Redesigning a minibinder against a Cytophaga Fe-S cluster formation protein

The target is an Fe-S cluster formation protein from Cytophaga: MPAFHQSILPLSITQLALNQIAFIKATKNIPEGYGLRVGVRGSGCSGTSFVLGFDQKKDGDNEYLVEGLPVYIEKKHVLYVAGVELDYEDSEEVTGFIFNTDAPA

The starting minibinder is: MSLAERIADAAVREVVEDGEYRDWPEIVVIMRLRVGGREYPIHNVEIFRESEDEWRATVRFRDGNIVVEAVFRVRKDGSLELLEFEERRLPQ

Computed backbone of the complex, before any changes:
């Protein structure tokens, strides 16, 4: 196959986050064929809640492939997640996924 | 009930309010909560199904030097029961 440009993911996902996502998928009851949904929840005026979930592709999604993992982002959410970094921390100080919303300018 | 317990309860209630957790295998929500004019910048709410009508929600956040983890039972009607609560002070 000739090399070609892959679709550009609008957010960054660190290797630590990818590893944790794969671990959850392997150890929880996530249906086969589900990919990662990244979105936002709530009003944009009063604050931001980012949502991760496992889901199937739906109408209105952009689809991306990240190291074999399908990633779905609704087209209407793309601007809200653009430039955000999804990370994972497992330390004495922090345990969990981290969304970095203050992306470098 | 302590301030940290109230924050943990509010975080889980916000995630479960619309009932979507019942249809998803797992949800992680990052929230910014304002209590008394203060925001709590890092937290997770993870929800997993444990049985036919019960889910387990784990909320984790940090308030300054204090790391908080709380575990709730979530029922199909959205009611919550605190199962575990832990605060740990980090070294300065």
């Amino acid at each position: 196959m000739p090399a070609f440009h892959q679709s550009i993911l609008p957010l960054s996902i660190t290797q630590l986050a990818l590893n944790q996502i794969a671990f959850i998928k392997a150890t929880k009851n996530i249906p086969e064929g589900y990919g990662l949904r990244v979105g936002v929840r709530g009003s944009g005026c009063s604050g931001t809640s980012f949502v991760l979930g496992f889901d199937q592709k739906k109408d209105g999604d952009n689809e991306y492939l990240v190291e074999g993992l399908p990633v779905y982002i609704e087209k209407k959410h793309v601007l809200y997640v653009a430039g955000v970094e999804l990370d994972y921390e497992d330390s004495e100080e922090v345990t969990g996924f981290i969304f970095n919303t203050d992306a470098p300018a | 009930m302590s301030l940290a317990e109230r924050i943990a309860d509010a975080a889980v209630r916000e995630v479960v309010e619309d009932g979507e957790y019942r249809d998803w295998p797992e949800i992680v929500v990052i929230m910014r909560l304002r209590v008394g004019g203060r925001e709590y910048p890092i937290h997770n709410v993870e929800i997993f199904r444990e049985s036919e009508d019960e889910w387990r929600a784990t909320v984790r956040f940090r308030d300054g030097n204090i790391v908080v983890e709380a575990v709730f039972r979530v029922r199909k009607d959205g009611s919550l029961e605190l199962l575990e609560f832990e605060e740990r002070r980090l070294p300065q």

All structures and outcomes here come from computed predictions of the interface, not from measurements.

Round 1 tries Val67Ala in strand 4 of the binder, where valine rests against target Glu93. In silico, the variant is on a par with the starting design, which remains the reference, the design on which each new round builds. Alanine makes no lasting contact, suggesting that the valine's packing contributes little.

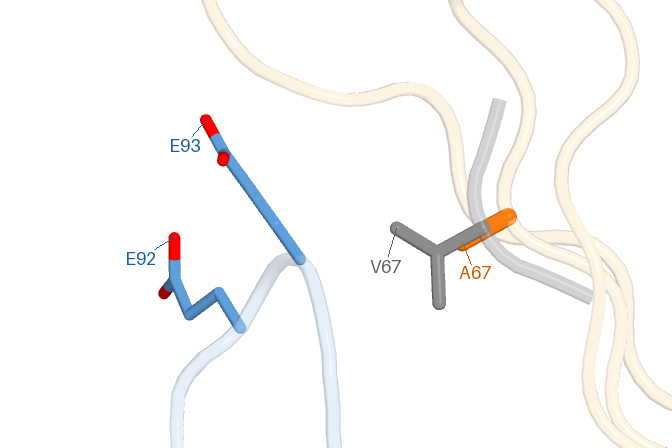
Val67Ala with target Glu92 and Glu93, showing the old side chain in gray, the new one in orange and target residues in blue. Here and below, any dashes link polar atoms that lie close in one sampled model; a bond that most other predictions lack is treated as absent in the text.

Round 2 combines Ile27Asp + Val28Ile + Met31Arg + Glu46Asn. In binder strand 1, Ile27 lies against target Val51, Val28 pairs its backbone with target Leu52, and Met31 grazes target Ser49; Glu46, in strand 2, has no stable partner. The variant underperforms the reference by a wide margin, and the binder can no longer be placed reliably. A charge beside the nonpolar target Val51 may be costly, but its effect cannot be separated from the others.

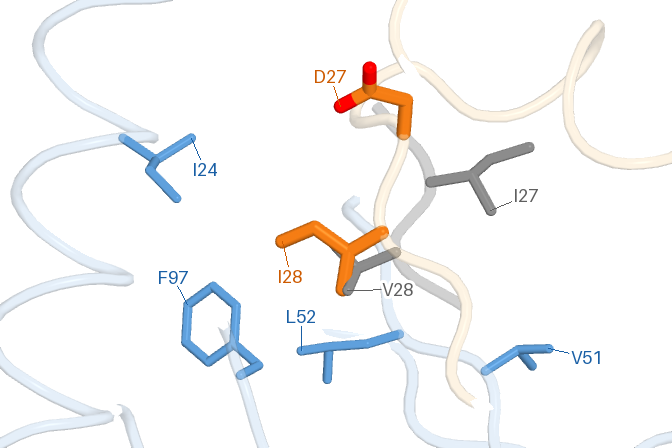
Ile27Asp + Val28Ile with target Ile24, Val51, Leu52 and Phe97.

Round 3 makes Arg62Leu in strand 3, where the arginine only brushes target Glu93. The result is level with the reference, so arginine stays. Leucine finds no steady partner, and the marginal contact it replaces seems dispensable at this stage.

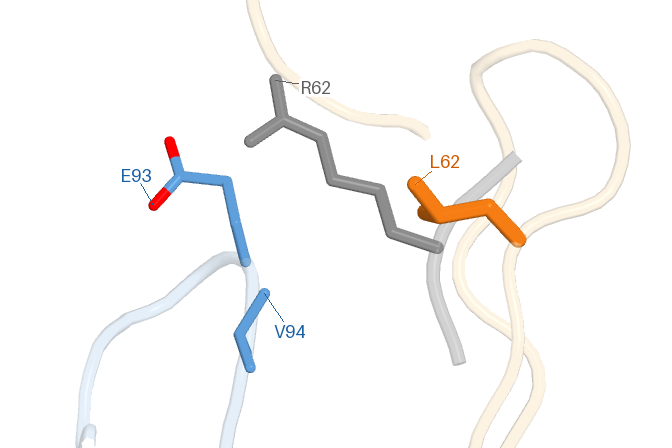
Arg62Leu with target Glu93 and Val94.

Round 4 puts Val15Asp into helix 1, where the valine's backbone hydrogen-bonds to target Arg41. This heavily underperforms the reference, leaving no dependable model of the complex. Aspartate could offer the same backbone bond, so that contact does not explain the loss. Perhaps the charge disturbs the binder's own packing.

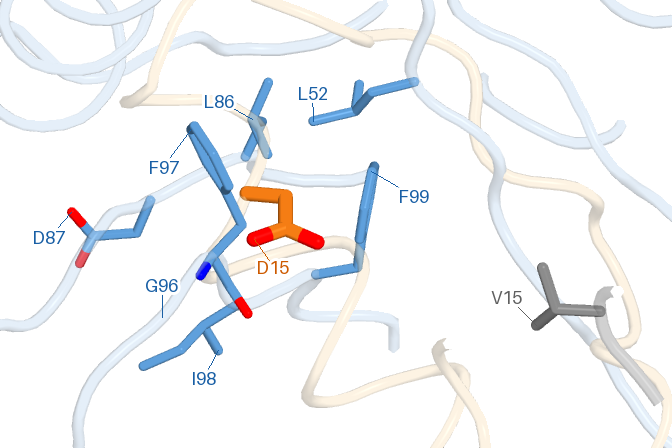
Val15Asp, overlaid on the earlier design's pose, with target residues including Leu52, Phe97 and Phe99.

Round 5 tests Val28Lys, at the strand 1 residue whose backbone pairs with target Leu52. The variant roughly matches the reference and is not kept. Lys28 only skims target Val51 and Leu52, while binder Glu14 gains a hydrogen bond to target Ser46, which may offset the lost pairing.

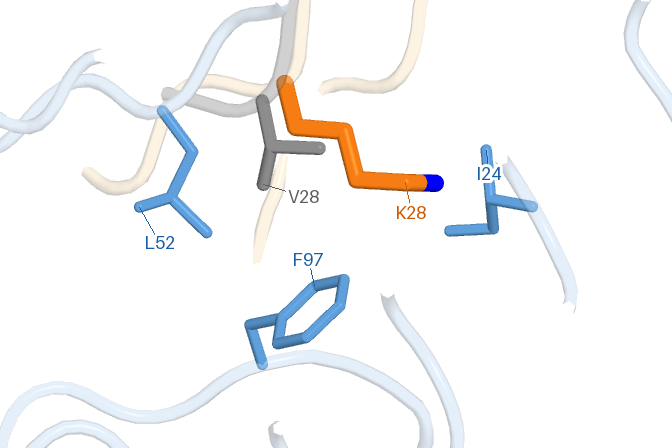
Val28Lys with target Ile24, Leu52 and Phe97.

Round 6 brings Pro25Asn + Glu46Leu + Phe48His + Arg62Phe. The binder's loop residue Pro25 sits against target Pro31, and Phe48 in strand 2 against target Lys28; binder Glu46 and Arg62 have little or no contact. In silico, the combination greatly underperforms the reference. No trustworthy arrangement of the complex emerges. Losing proline's rigidity could loosen the loop, although any of the substitutions might be responsible.

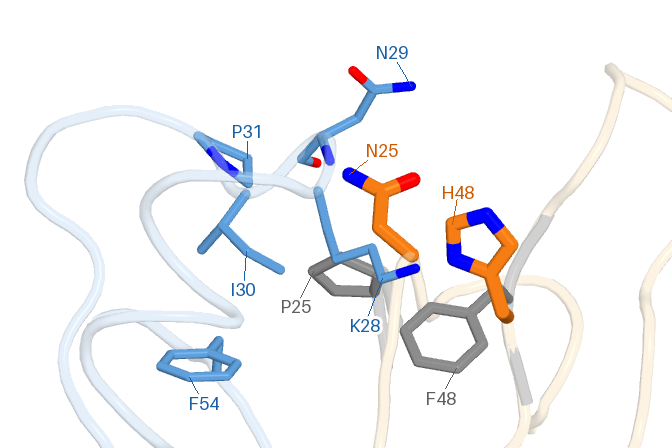
Pro25Asn + Phe48His, overlaid on the earlier design's pose, with target Lys28, Asn29, Ile30, Pro31 and Phe54.

Round 7 tries Phe48Met + Arg60Val + Val67Ile + Arg88Leu across strands 2 to 5. The original residues meet target Lys28, Thr95, Glu93 and, faintly, Glu92, respectively. The variant underperforms severely, and its position on the target becomes uncertain. Removing positive charge near the target's acidic loop is a plausible cause, though this round does not isolate it.

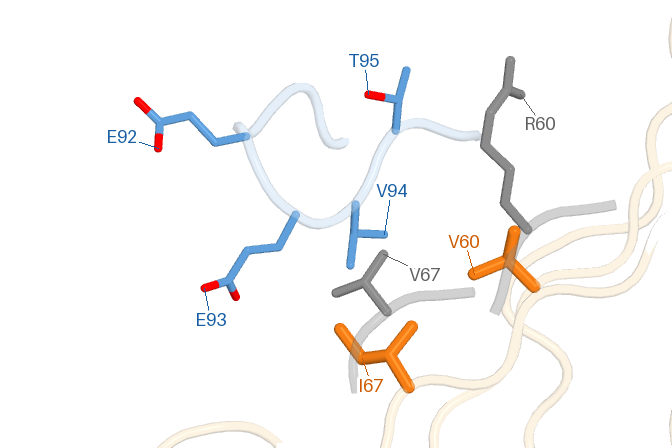
Arg60Val + Val67Ile with target Glu92, Glu93, Val94 and Thr95.

Round 8 makes Ile30Thr in strand 1. The isoleucine pairs its backbone with target Phe50 and leans on target Phe97 and Phe99. The variant outperforms the reference in silico and takes its place. Thr30 makes a backbone hydrogen bond to target Ser49, binder Trp24 shifts from target Val51 to Asp55, and binder Phe48 reaches target Ile24. Threonine keeps the branched shape that suits a strand while being smaller and more polar, which may let the binder settle differently.

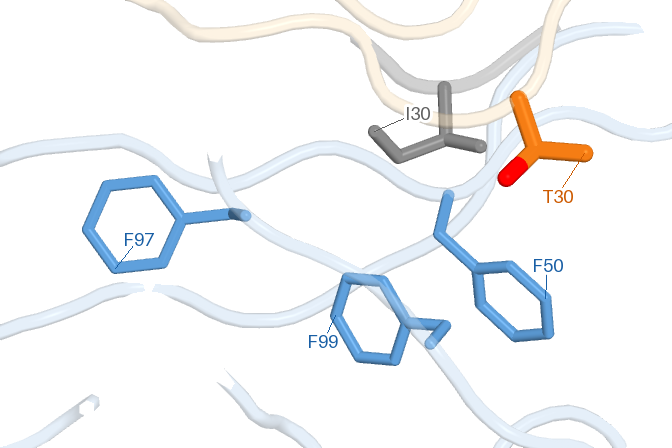
Ile30Thr with target Phe50, Phe97 and Phe99.

Round 9 tests Glu26Trp, replacing a strand 1 glutamate that forms a salt bridge with target Arg41. It outperforms the reference by a large margin and is carried forward. Trp26 nestles among target Ile24, Leu52, Gly53, Phe54 and Phe97, and pairs its backbone with that of Phe54. Binder Trp24 gains target Gly53 and Phe54, and binder Ile27 gains target Val51, while binder Phe48 leaves target Ile24. The broad indole ring probably covers a hydrophobic patch and anchors the strand, outweighing the lost salt bridge.

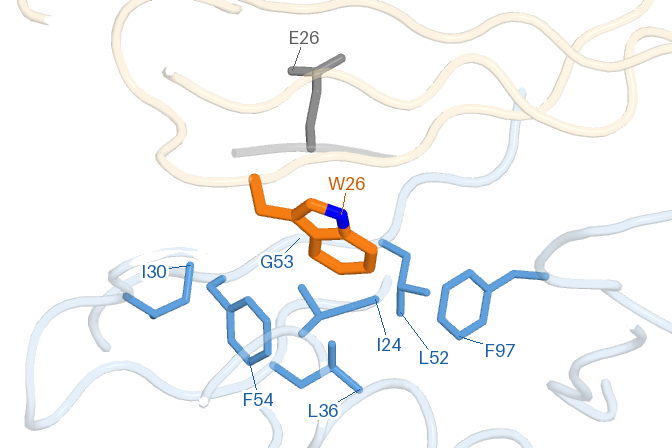
Glu26Trp, with the old binder overlaid on the new pose, among target residues including Ile24, Leu52, Phe54 and Phe97.

Round 10 makes Trp26Asp, at the residue now lying on the patch around target Leu52 and Phe54. The variant falls far short, sharply underperforming the reference, and tryptophan stays. Asp26 keeps the backbone bond to target Phe54 but loses the ring's packing, and new contacts from binder Trp24 and Val28 do not compensate. This points to the side chain as the main source of tryptophan's advantage.

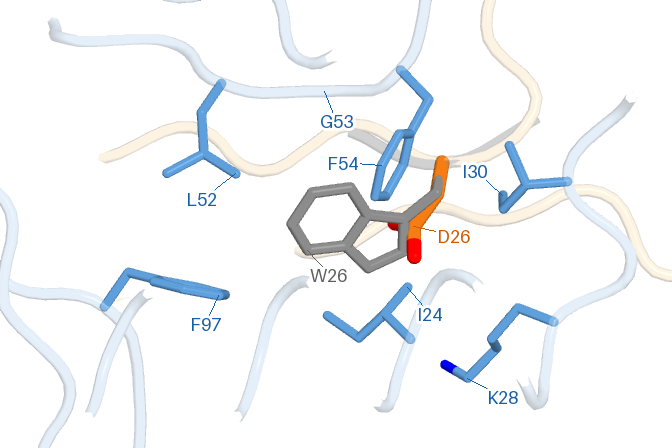
Trp26Asp with target residues including Ile24, Leu52, Gly53, Phe54 and Phe97.

Round 11 tries Phe48Tyr, where the binder's ring lies against target Lys28. The computed outcome is essentially unchanged, and the reference stands. Tyrosine meets the same lysine, and its hydroxyl apparently adds nothing useful.

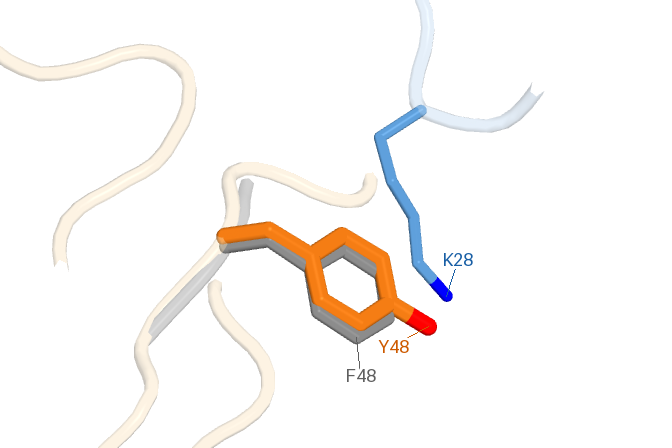
Phe48Tyr with target Lys28.

Round 12 combines Pro25Gln + Asn44Met + Val67Lys + Leu90Asn. Binder Pro25 now fits against target Ile30, Pro31 and Tyr34. Asn44, in binder strand 2, touches target Gly96 and hydrogen-bonds to the backbone of target Phe97. Binder Val67 meets target Glu93, and Leu90, near the binder's end, meets target Glu92 and Glu93. The set underperforms the reference by a long way. Gln25 and Asn90 make only glancing contacts and Met44 has no steady one, although Lys67 bonds to the backbone of target Glu92. Binder Thr30, Arg62 and Arg88 also lose polar contacts, so the damage looks widespread and cannot be assigned to one substitution.

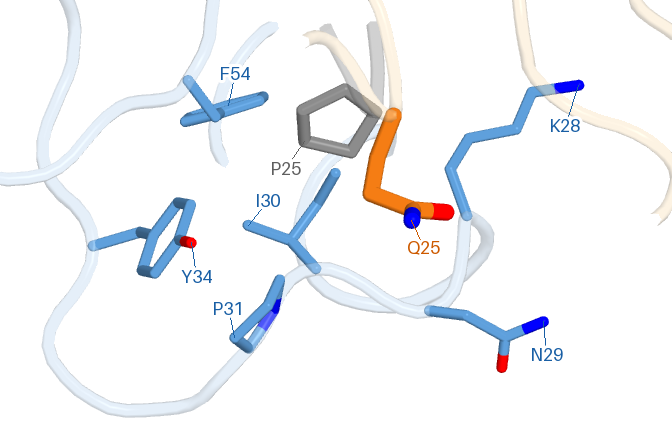
Pro25Gln with target residues including Asn29, Ile30, Pro31 and Tyr34.

Round 13 makes Phe48Thr, again changing the ring beside target Lys28. The variant performs about as well as the reference and is not adopted. The much smaller threonine still reaches the lysine, so an aromatic ring seems unnecessary here.

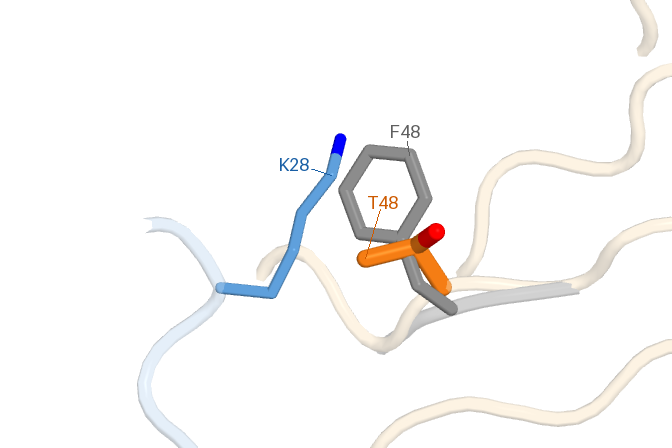
Phe48Thr with target Lys28.

Round 14 tests Arg32His in strand 1, where arginine lightly touches target Ser46. The two designs come out about even, leaving the reference in place. Histidine rests on that serine and hydrogen-bonds to its backbone, but binder Arg62 loses a salt bridge with target Glu93. The gain and loss may cancel.

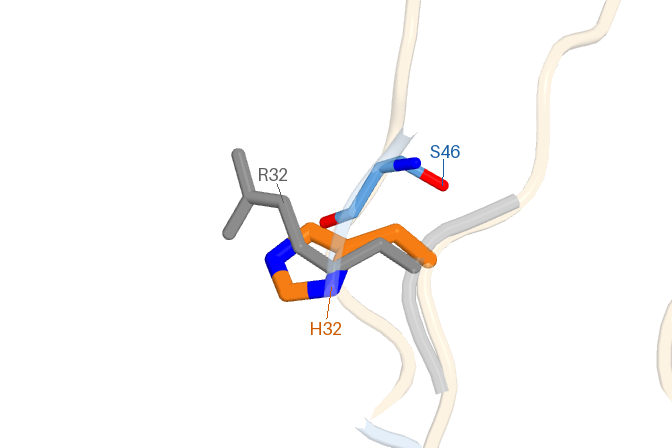
Arg32His with target Ser46.

Round 15 brings Ala4Tyr + Ile27Val + Leu33Ala + Phe48Asp. Binder Ile27 contacts target Val51 and binder Phe48 contacts target Lys28, while Ala4 in helix 1 and Leu33 in strand 1 have no stable target partner. In silico, this outperforms the reference, and the whole set is kept. Asp48 adds a salt bridge to its packing against target Lys28, Val27 now meets target Gly53, and binder Trp24 picks up target Val51. Tyr4 and Ala33 stay out of steady contact, and binder Glu14 and Asp18 let go of target Arg41. The new charge pair is an attractive explanation, but no variant tests it alone.

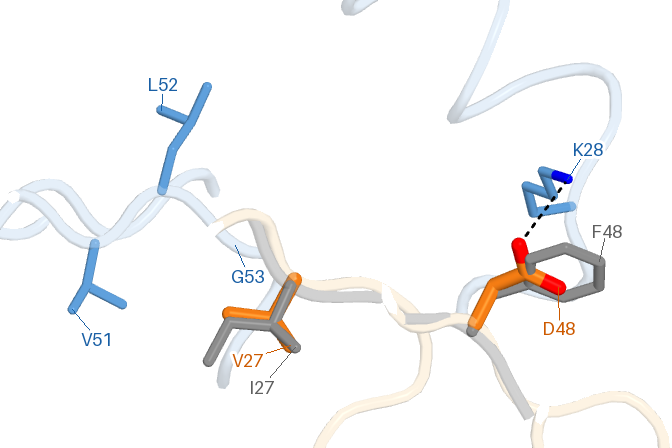
Ile27Val + Phe48Asp with target Lys28, Val51, Leu52 and Gly53.

Round 16 tries Asp48Glu, lengthening the acid paired with target Lys28. The result is comparable to the reference, so aspartate remains. Glutamate preserves both packing and salt bridge, and binder Asp18 regains its bridge to target Arg41. The flexible lysine can probably accommodate either length.

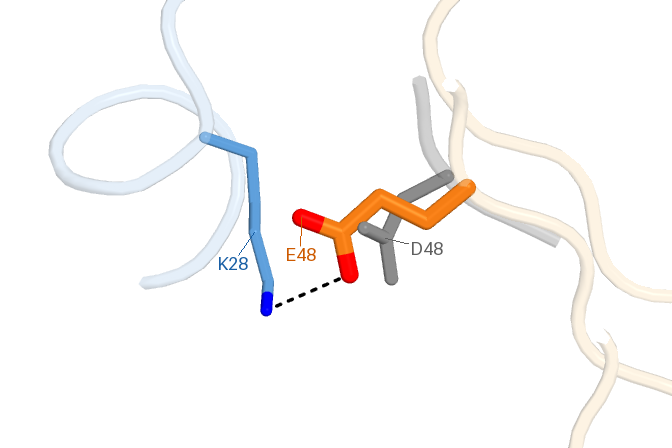
Asp48Glu with target Lys28.

Round 17 combines Pro25Leu + Thr30Trp + Asn44Ile + Arg62Tyr. Binder Pro25 sits on the target loop around Pro31, and binder Thr30 hydrogen-bonds with target Ser49 and Phe50 while touching target Phe99. Binder Asn44 bonds to the backbone of target Phe97, and binder Arg62 pairs with target Glu93. The variant strongly underperforms the reference. Leu25 retains proline's partners, and Trp30 keeps the backbone pairing and packing but not threonine's other hydrogen bonds. Ile44 loses asparagine's bond, Tyr62 trades the salt bridge for packing and a bond to the target backbone, and binder Trp24 loses target Arg37, Val51 and Gly53. Replacing small polar side chains with nonpolar ones may be part of the cost.

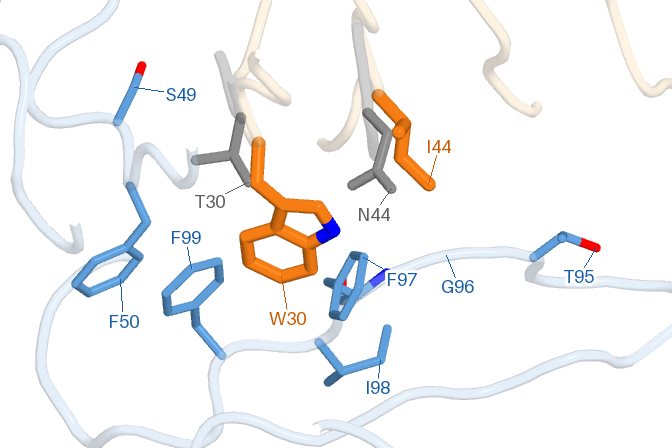
Thr30Trp + Asn44Ile with target residues including Ser49, Phe50, Gly96, Phe97 and Phe99.

Round 18 makes Tyr21Phe + Thr30Asn + Asn44Gln + Ile47Leu. Binder Tyr21, in a loop, and Ile47, in strand 2, lack steady target contacts. Binder Thr30 engages target Ser49, Phe50 and Phe99, and binder Asn44 engages target Gly96 and Phe97. This set underperforms in silico and is dropped. Gln44 preserves asparagine's contacts, and Phe21 and Leu47 gain none. Asn30 keeps the backbone pairing and packing but loses the bond to target Ser49 and the additional bond to target Phe50. Target Arg41 loses binder Val29 while regaining binder Glu14 and Asp18. Threonine's particular geometry may matter, though the accompanying substitutions leave this uncertain.

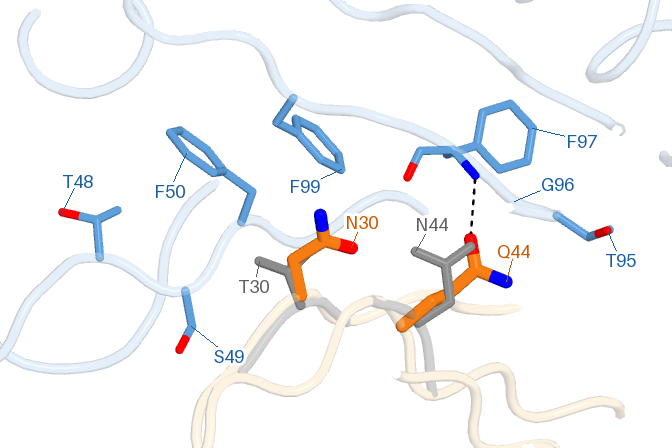
Thr30Asn + Asn44Gln with target residues including Ser49, Phe50, Gly96, Phe97 and Phe99.

The best design overall is the reference from round 15, carrying Ala4Tyr + Glu26Trp + Ile27Val + Ile30Thr + Leu33Ala + Phe48Asp. It far outperforms the starting design in silico, and its interface is predicted with confidence.

Its sequence is: MSLYERIADAAVREVVEDGEYRDWPWVVVTMRARVGGREYPIHNVEIDRESEDEWRATVRFRDGNIVVEAVFRVRKDGSLELLEFEERRLPQ

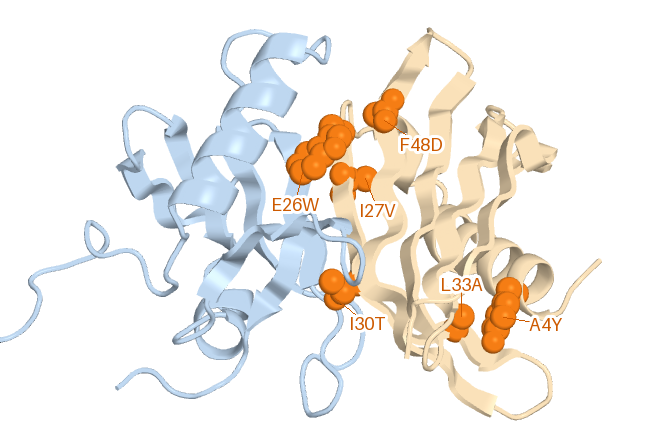
The final complex, with the target in pale blue, the binder in pale orange and side chains that differ from the start as orange spheres.

The predictions favor a binder whose first strand pairs with the target's backbone, joining binder positions 26, 28 and 30 to target Phe54, Leu52 and Phe50. The clearest side-chain preference is at binder position 26, where tryptophan covers the hydrophobic patch of target Ile24, Leu52, Phe54 and Phe97 and does far better than either acid. At binder position 30, small, polar threonine is favored over isoleucine, and the combinations containing tryptophan or asparagine there underperform.

Around this core, the favored design keeps Trp24 against the target strand, Pro25 against the target loop at Pro31, and a hydrogen-bonding amide at position 44 facing the backbone of target Phe97. Binder Arg60, Arg62, Arg88 and Leu90 line the target stretch from Glu92 to Thr95. Support for these choices is weaker, resting on modelled contacts and combined substitutions. Binder position 48 tolerates varied side chains, with either acid able to pair with target Lys28, and single substitutions at binder positions 28, 32, 62 and 67 make little difference. The predictions argue against an acid at binder position 26 or aspartate at 15 and, less certainly, against aspartate at 27, replacing Pro25 and Asn44 together, or removing Arg60 and Arg88 at once.